A nanobody against a halobacterial output domain

The starting design was a nanobody that lay across a helix and a neighbouring strand of its target, a halobacterial output domain-containing protein from Halobaculum.

Target sequence: MSDGETGDDERGDELSGWSLPPSALVVDRVAAAEGTEPVDLRARLYDVVDPEALDRIVERGAPELTVEFRFNGYRVTVDGDGTVLASDAARE

Starting nanobody: QVQLQESGGGLVQAGGSLRLSCAASGSTSGILLTGWYRQAPGKLRELVAAINTNGVFIYADSVKGRFTISRDNAKNTVYLQMNSLKAEDTAVYYCNALAKESGSYYDYWGQGTQVTVSS

Predicted structure:
């Protein structure tokens, strides 16, 4: 089974992980999924979790951890190597 | 100036359960995340689980489905329910609080409580 075709349901953008901390990647992924700019998101990340605290826990955590929360109607996961996924549990 | 008091450790047979408690006192209004780390002999201290007050949950993959972190906001106490314990869970468990005070971030640690799982 070849996975040459993309499972790019939200474009797993590895290059964004280089330039952005996990907190900024969360906002970017959710804004992209919503089709809007970060400033136009209805809820701020700070309303759910302190962004620097999120960044610190991911930085010091082992690669085998998962942070999970709801943000702007999306299920967001952040793993220990800094990969961020956002999926719309309420949308098709 | 946060003080953390752990309790609930002990010796248990594999497959058994324990519940750890961590009570925070002192200047607690700045606490952002509270949770548990563990350290086995010869190993690095690792995150087990953490929680905030707004629906953020963090688990090490090795404990997901077996451990549940929860919070009693009225008591400033965080609990770790540990079920289906395995020998590999044997470690000293440390409560940790990450706090923001006067614009700076601080870690506070408990003294640790031993959990020993016999096979």
């Amino acid at each position: 089974m070849s996975d040459g075709e993309t499972g790019d349901d939200e474009r797993g953008d590895e290059l964004s992980g280089w330039s952005l901390p996990p907190s900024a990647l969360v906002v970017d992924r959710v804004a992209a999924a919503e089709g809007t700019e970060p400033v136009d998101l209805r809820a701020r990340l700070y309303d759910v979790v302190d962004p620097e605290a999120l960044d610190r826990i991911v930085e010091r955590g082992a690669p085998e951890l998962t942070v999970e929360f709801r943000f702007n109607g999306y299920r967001v996961t952040v793993d220990g190597d800094g990969t961020v996924l956002a999926s719309d549990a309420a949308r098709e | 100036q946060v003080q953390l008091q752990e309790s609930g450790g002990g010796l248990v047979q594999a497959g058994g359960s324990l519940r750890l408690s961590c009570a925070a006192s002192g200047s607690t209004s700045g606490i952002l995340l509270t949770g548990w780390y563990r350290q086995a002999p010869g190993k690095l201290r690792e995150l087990v689980a953490a929680i905030n007050t707004n629906g953020v949950f963090i688990y090490a993959d090795s404990v997901k489905g077996r451990f549940t972190i929860s919070r009693d906001n009225a008591k400033n106490t965080v609990y770790l329910q540990m079920n289906s314990l395995k020998a590999e869970d044997t470690a000293v468990y440390y409560c940790n609080a990450l706090a923001k005070e006067s614009g700076s971030y601080y870690d506070y640690w408990g003294q640790g409580t031993q959990v020993t799982v016999s096979s």

Numbering runs sequentially along each chain, not by an antibody scheme. All structures and binding effects here are model predictions, and experiments might show otherwise.

The binder's CDR1 and CDR3 loops rested on the target's helical face, around A53, R56 and R60. Binder residues F57, Y59 and D61 made backbone hydrogen bonds to target E68, T66 and E64, much as strands pair in a sheet. Each step altered the running best, initially this design.

The first step combined N52Y in CDR2 with L98Y in CDR3. Binder N52 had hydrogen-bonded to the backbone of target V48, and L98 had rested against target A53 and R56. Think of the pair as a large predicted downgrade to binding. No reliable bound arrangement emerged. Two bulky rings may have crowded the interface, but their effects could not be separated.

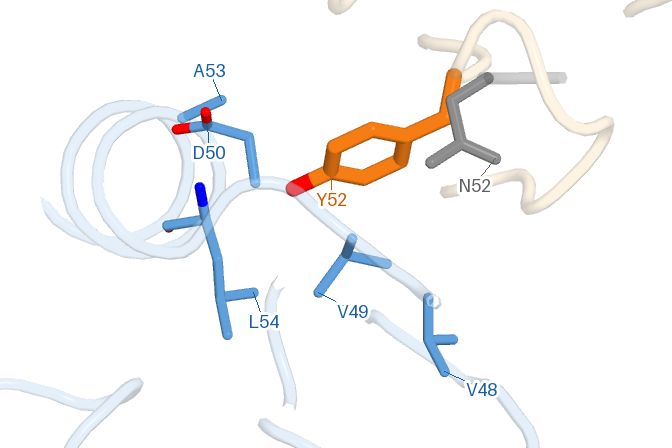
N52Y beside target V48, V49, D50, A53 and L54, with the old side chain gray, the new one orange and target residues blue. Each close-up shows one of several predicted models, with close polar atoms joined by dashes; only those that persist from model to model count as bonds in the text.

The next step tried L98N alone, replacing the leucine that lay on target A53 and R56. Carrying L98N, the binder was predicted to be severely impaired relative to the running best. It had no dependable placement on the target. Asparagine is about leucine's size but polar, which suggests that this spot needed a hydrophobic surface.

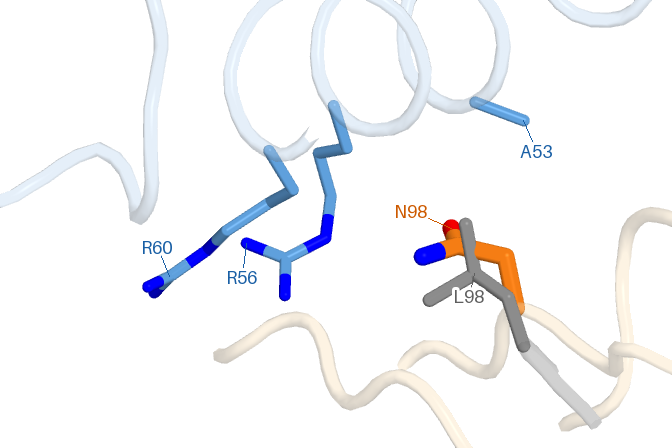
L98N with target A53, R56 and R60.

N52S shortened the binder side chain that bonded to the backbone of target V48. With N52S, the predicted affinity for the target fell. Serine kept no steady contact, and binder L32 lost its hold on target A53. Although a hydroxyl can donate a hydrogen bond, this one probably could not reach as far as the amide had.

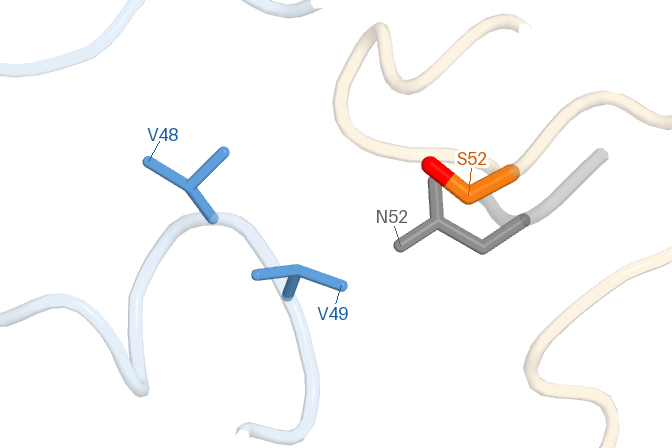
N52S near target V48 and V49.

L33F in CDR1 came together with S102R in CDR3. Binder L33 had touched target A53, while S102 had no lasting partner. Think of these replacements as an upgrade to predicted binding; both entered the running best. F33 spread across target V49, A53 and I57, R102 stayed unengaged, and binder L98 now reached target I57. A ring covering more hydrophobic surface is a plausible explanation, but neither replacement was tested alone, and arginine's charge might also have suited this acidic target.

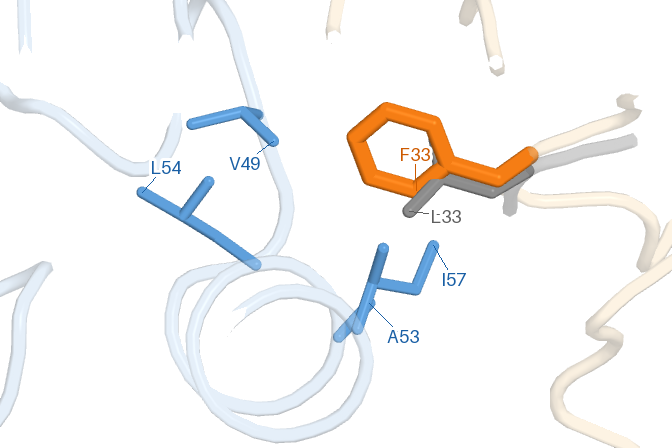
L33F among target V49, A53, L54 and I57.

N52V put a branched hydrocarbon in place of the binder amide bonded to target V48. Carrying N52V, the binder was greatly impaired in modelled binding against the running best. Valine met target V49, but the hydrogen bond was gone and binder F33 slipped off target V49 and A53. The asparagine may have held the neighbouring contacts in register.

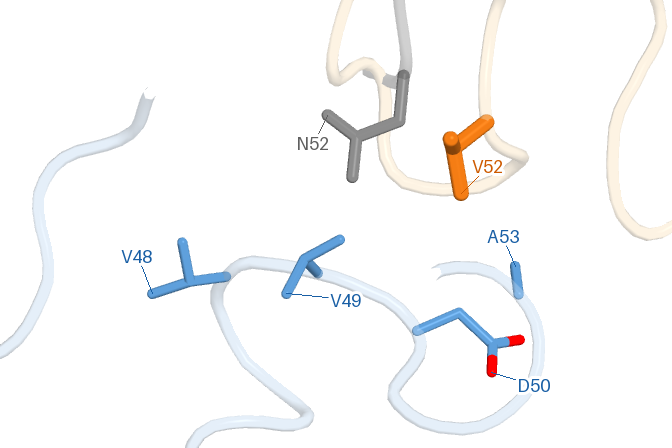
N52V with target V48, V49, D50 and A53.

L32Y enlarged a CDR1 residue that sat against target D50 and A53. With L32Y, the computed affinity fell sharply. Tyrosine kept both partners, while binder L98 shifted from target I57 toward R56. The long ring may have nudged the loops out of place, though these modest contact changes do not explain so large a loss.

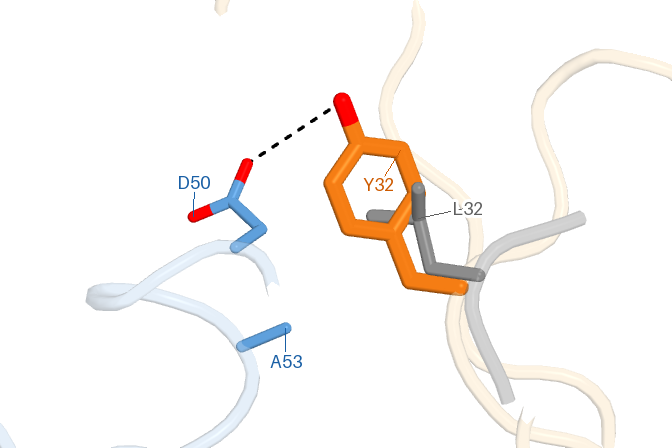
L32Y against target D50 and A53.

L98R gave a positive charge to the binder position that now lay on target A53 and I57. Think of L98R as a major downgrade to expected binding. The variant could not be placed with confidence. Arginine probably suited the hydrophobic patch poorly, as asparagine had, and it risked repulsion from nearby target R56 and R60.

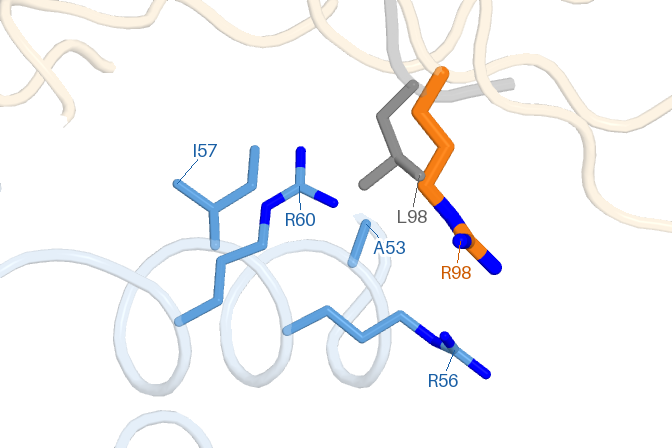
L98R, laid onto the earlier design's pose, with target A53, R56, I57 and R60.

The following step paired N52I with F57R. Binder N52 had bonded to the backbone of target V48, and binder F57 to that of target E68. Carrying both, the binder was predicted to bind far more weakly than the running best. I52 leaned on target V49 and A53, while binder F33 left those residues for target R56 and R60. R57 made no stable contact, despite a charge complementary to target E68. The displacement of F33 echoed N52V, but either replacement could have contributed.

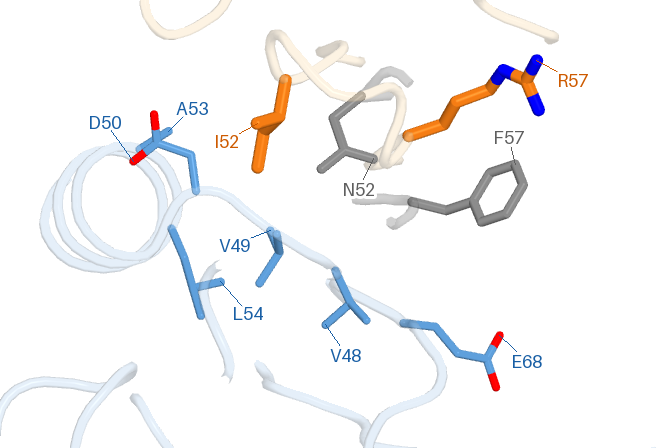
N52I and F57R with target V48, V49, D50, A53, L54 and E68.

I58L and Y105K were also made together. Binder I58 had nestled against target I57 and V67. Binder Y105 had hydrogen-bonded to target D50 and lain across E52, A53 and R56. With this pair, the predicted affinity dropped steeply. No trustworthy complex formed. Lysine lacks tyrosine's flat face, and leucine branches differently from isoleucine, so either might have spoiled the fit.

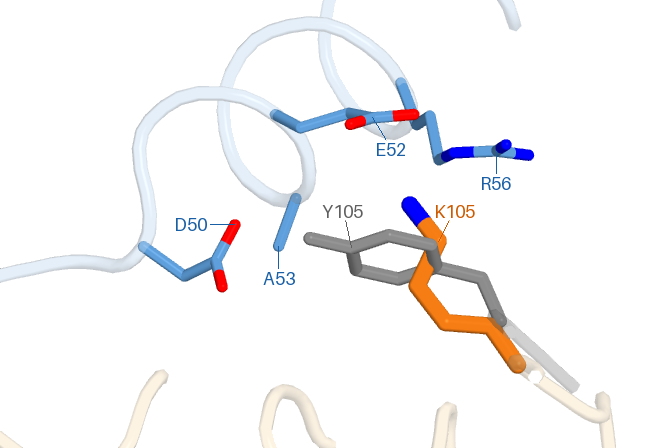
Y105K, laid onto the earlier design's pose, with target D50, E52, A53 and R56.

Y59E replaced a CDR2 residue whose backbone bonded to that of target T66. Think of Y59E as a roughly neutral replacement for predicted binding, one that was not carried forward. Glutamate preserved the bond. Because that link used main-chain atoms, it could presumably survive a very different side chain.

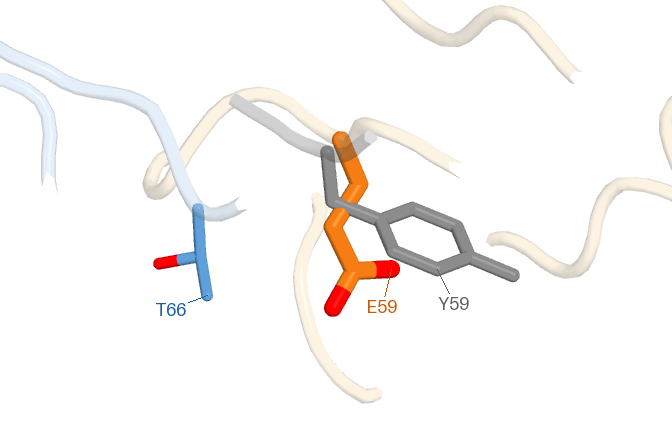
Y59E beside target T66.

I58W introduced the largest side chain where the binder's isoleucine met target I57 and V67. Carrying I58W, the binder was heavily impaired in computed binding relative to the running best. It found no convincing position on the target. Tryptophan was probably too big for the space between the target's helix and strand.

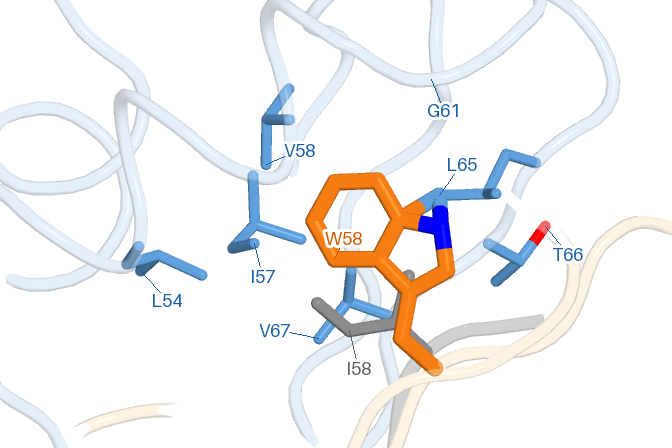
I58W amid target L54, I57, V58, G61, L65, T66 and V67.

D107L changed the CDR3 aspartate that formed a salt bridge with target R60. With D107L, the modelled affinity fell a long way. The bound arrangement became uncertain. Leucine cannot pair with arginine's charge, so the loss of that anchor was the likely cause.

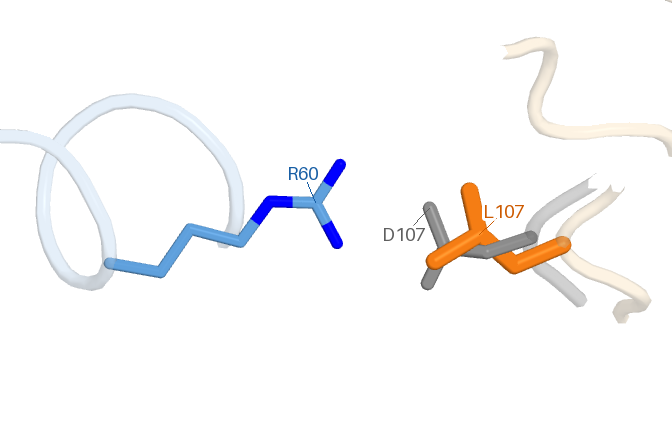
D107L, laid onto the earlier design's pose, with target R60.

N54G removed a CDR2 side chain that had pressed against target V48. Think of N54G as a predicted upgrade to binding, and it joined the running best. Glycine only grazed target V48, while binder L47 gained contact with target G61. These contacts do not clearly explain the gain. Glycine tolerates backbone angles that strain other residues, so it may have relaxed the turn next to binder N52.

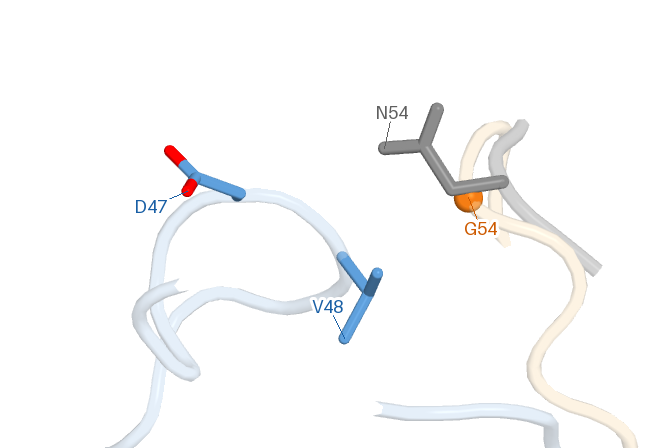
N54G near target D47 and V48.

F57L took the ring from the binder residue whose backbone paired with target E68. Carrying F57L, the binder was essentially unchanged in predicted binding, and the running best kept its phenylalanine. Leucine maintained the backbone bond, and binder K64 formed a salt bridge with target E68 to no evident benefit. The ring itself seemed dispensable.

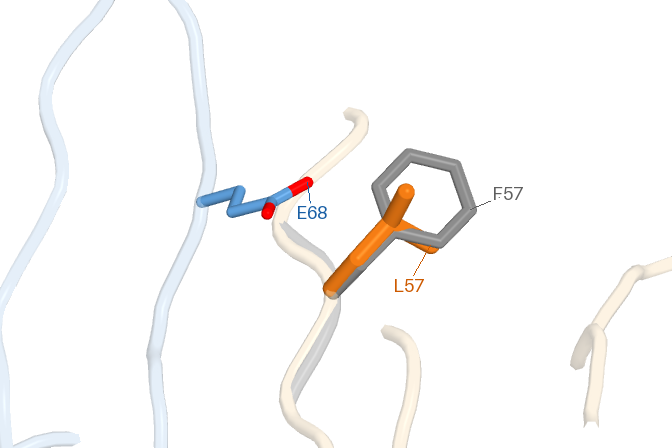
F57L beside target E68.

I58V trimmed one carbon from the binder side chain touching target I57 and V67. With I58V, the expected affinity rose, and the replacement was carried forward. Valine kept the same partners, so the contacts alone give no reason. It retains isoleucine's branch next to the backbone, which favors strands, and its smaller size may have eased a tight fit. That reading would also agree with the tryptophan result.

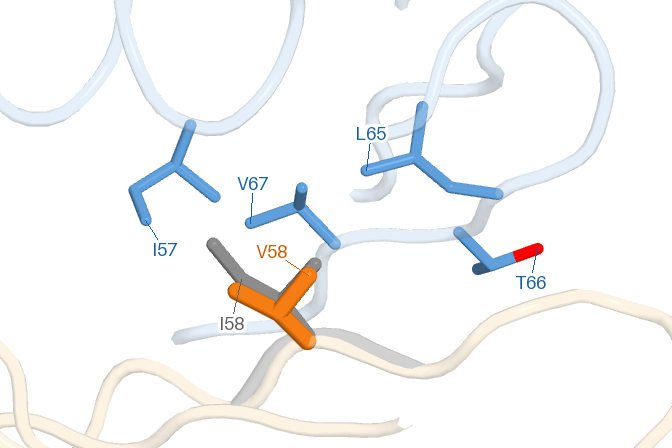
I58V with target I57, L65, T66 and V67.

K100M replaced a CDR3 lysine that only brushed target D50. Think of K100M as a downgrade to modelled binding. Methionine found no regular partner. Even a loosely placed positive charge can attract an aspartate, and losing that attraction may account for the decline.

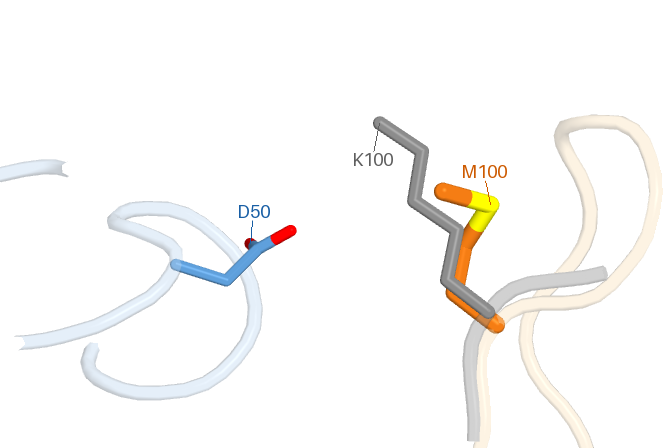
K100M near target D50.

L32H set a small polar ring where the binder's leucine touched target D50 and A53. Carrying L32H, the binder was about level with the running best in predicted binding, and the replacement was not adopted. Histidine held both contacts. Elsewhere, binder L47 and A50 reached target I57 while binder L98 lost target A53 and I57, changes that may have offset each other. Position 32 apparently had room for histidine, though less for the longer tyrosine.

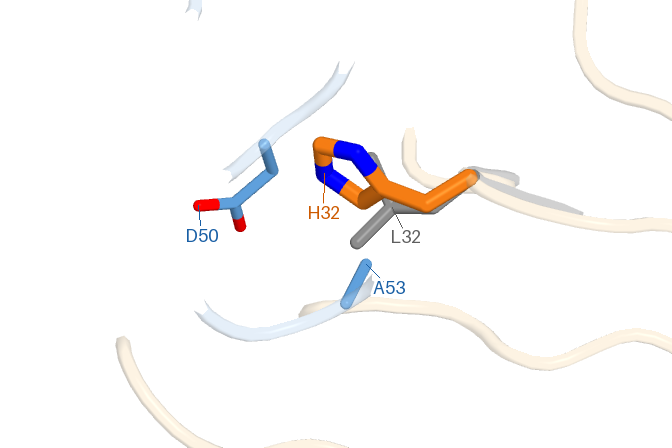
L32H with target D50 and A53, the old binder laid onto the new pose.

The best design overall carried L33F, N54G, I58V and S102R. It was predicted to bind far better than the start, with a confidently modelled interface.

Final nanobody: QVQLQESGGGLVQAGGSLRLSCAASGSTSGILFTGWYRQAPGKLRELVAAINTGGVFVYADSVKGRFTISRDNAKNTVYLQMNSLKAEDTAVYYCNALAKERGSYYDYWGQGTQVTVSS

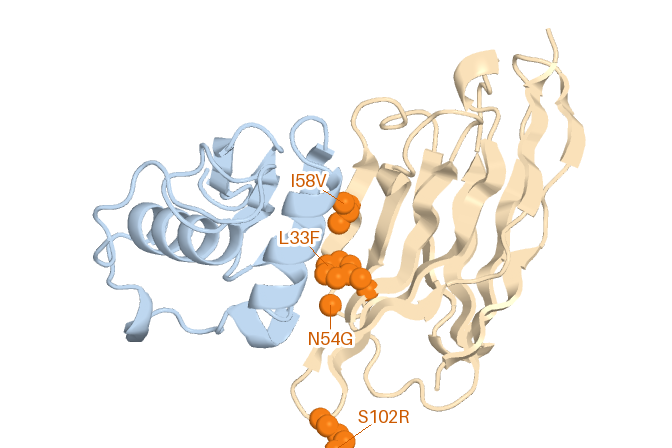
The whole final complex, with the target pale blue, the binder pale orange and side chains that differ from the start as orange spheres.

For this target, the predictions favor a binder that covers the hydrophobic patch at target V49, A53 and I57 while pairing with the strand at T66 and E68. On the binder, that means leucine at 98, a compact valine at 58 and probably phenylalanine at 33, which was tested only alongside R102. The favored polar anchors are binder N52 to the backbone of target V48 and binder D107 to target R60, with binder K100 near target D50. Binder Y105 looks worth keeping, though it was never changed alone. Glycine suits binder position 54, while 57 and 59 work through the backbone and allow some variety. The predictions argue against tyrosine at binder position 32, tryptophan at 58, polar or charged residues at 98, and trading either anchor for a hydrophobic side chain.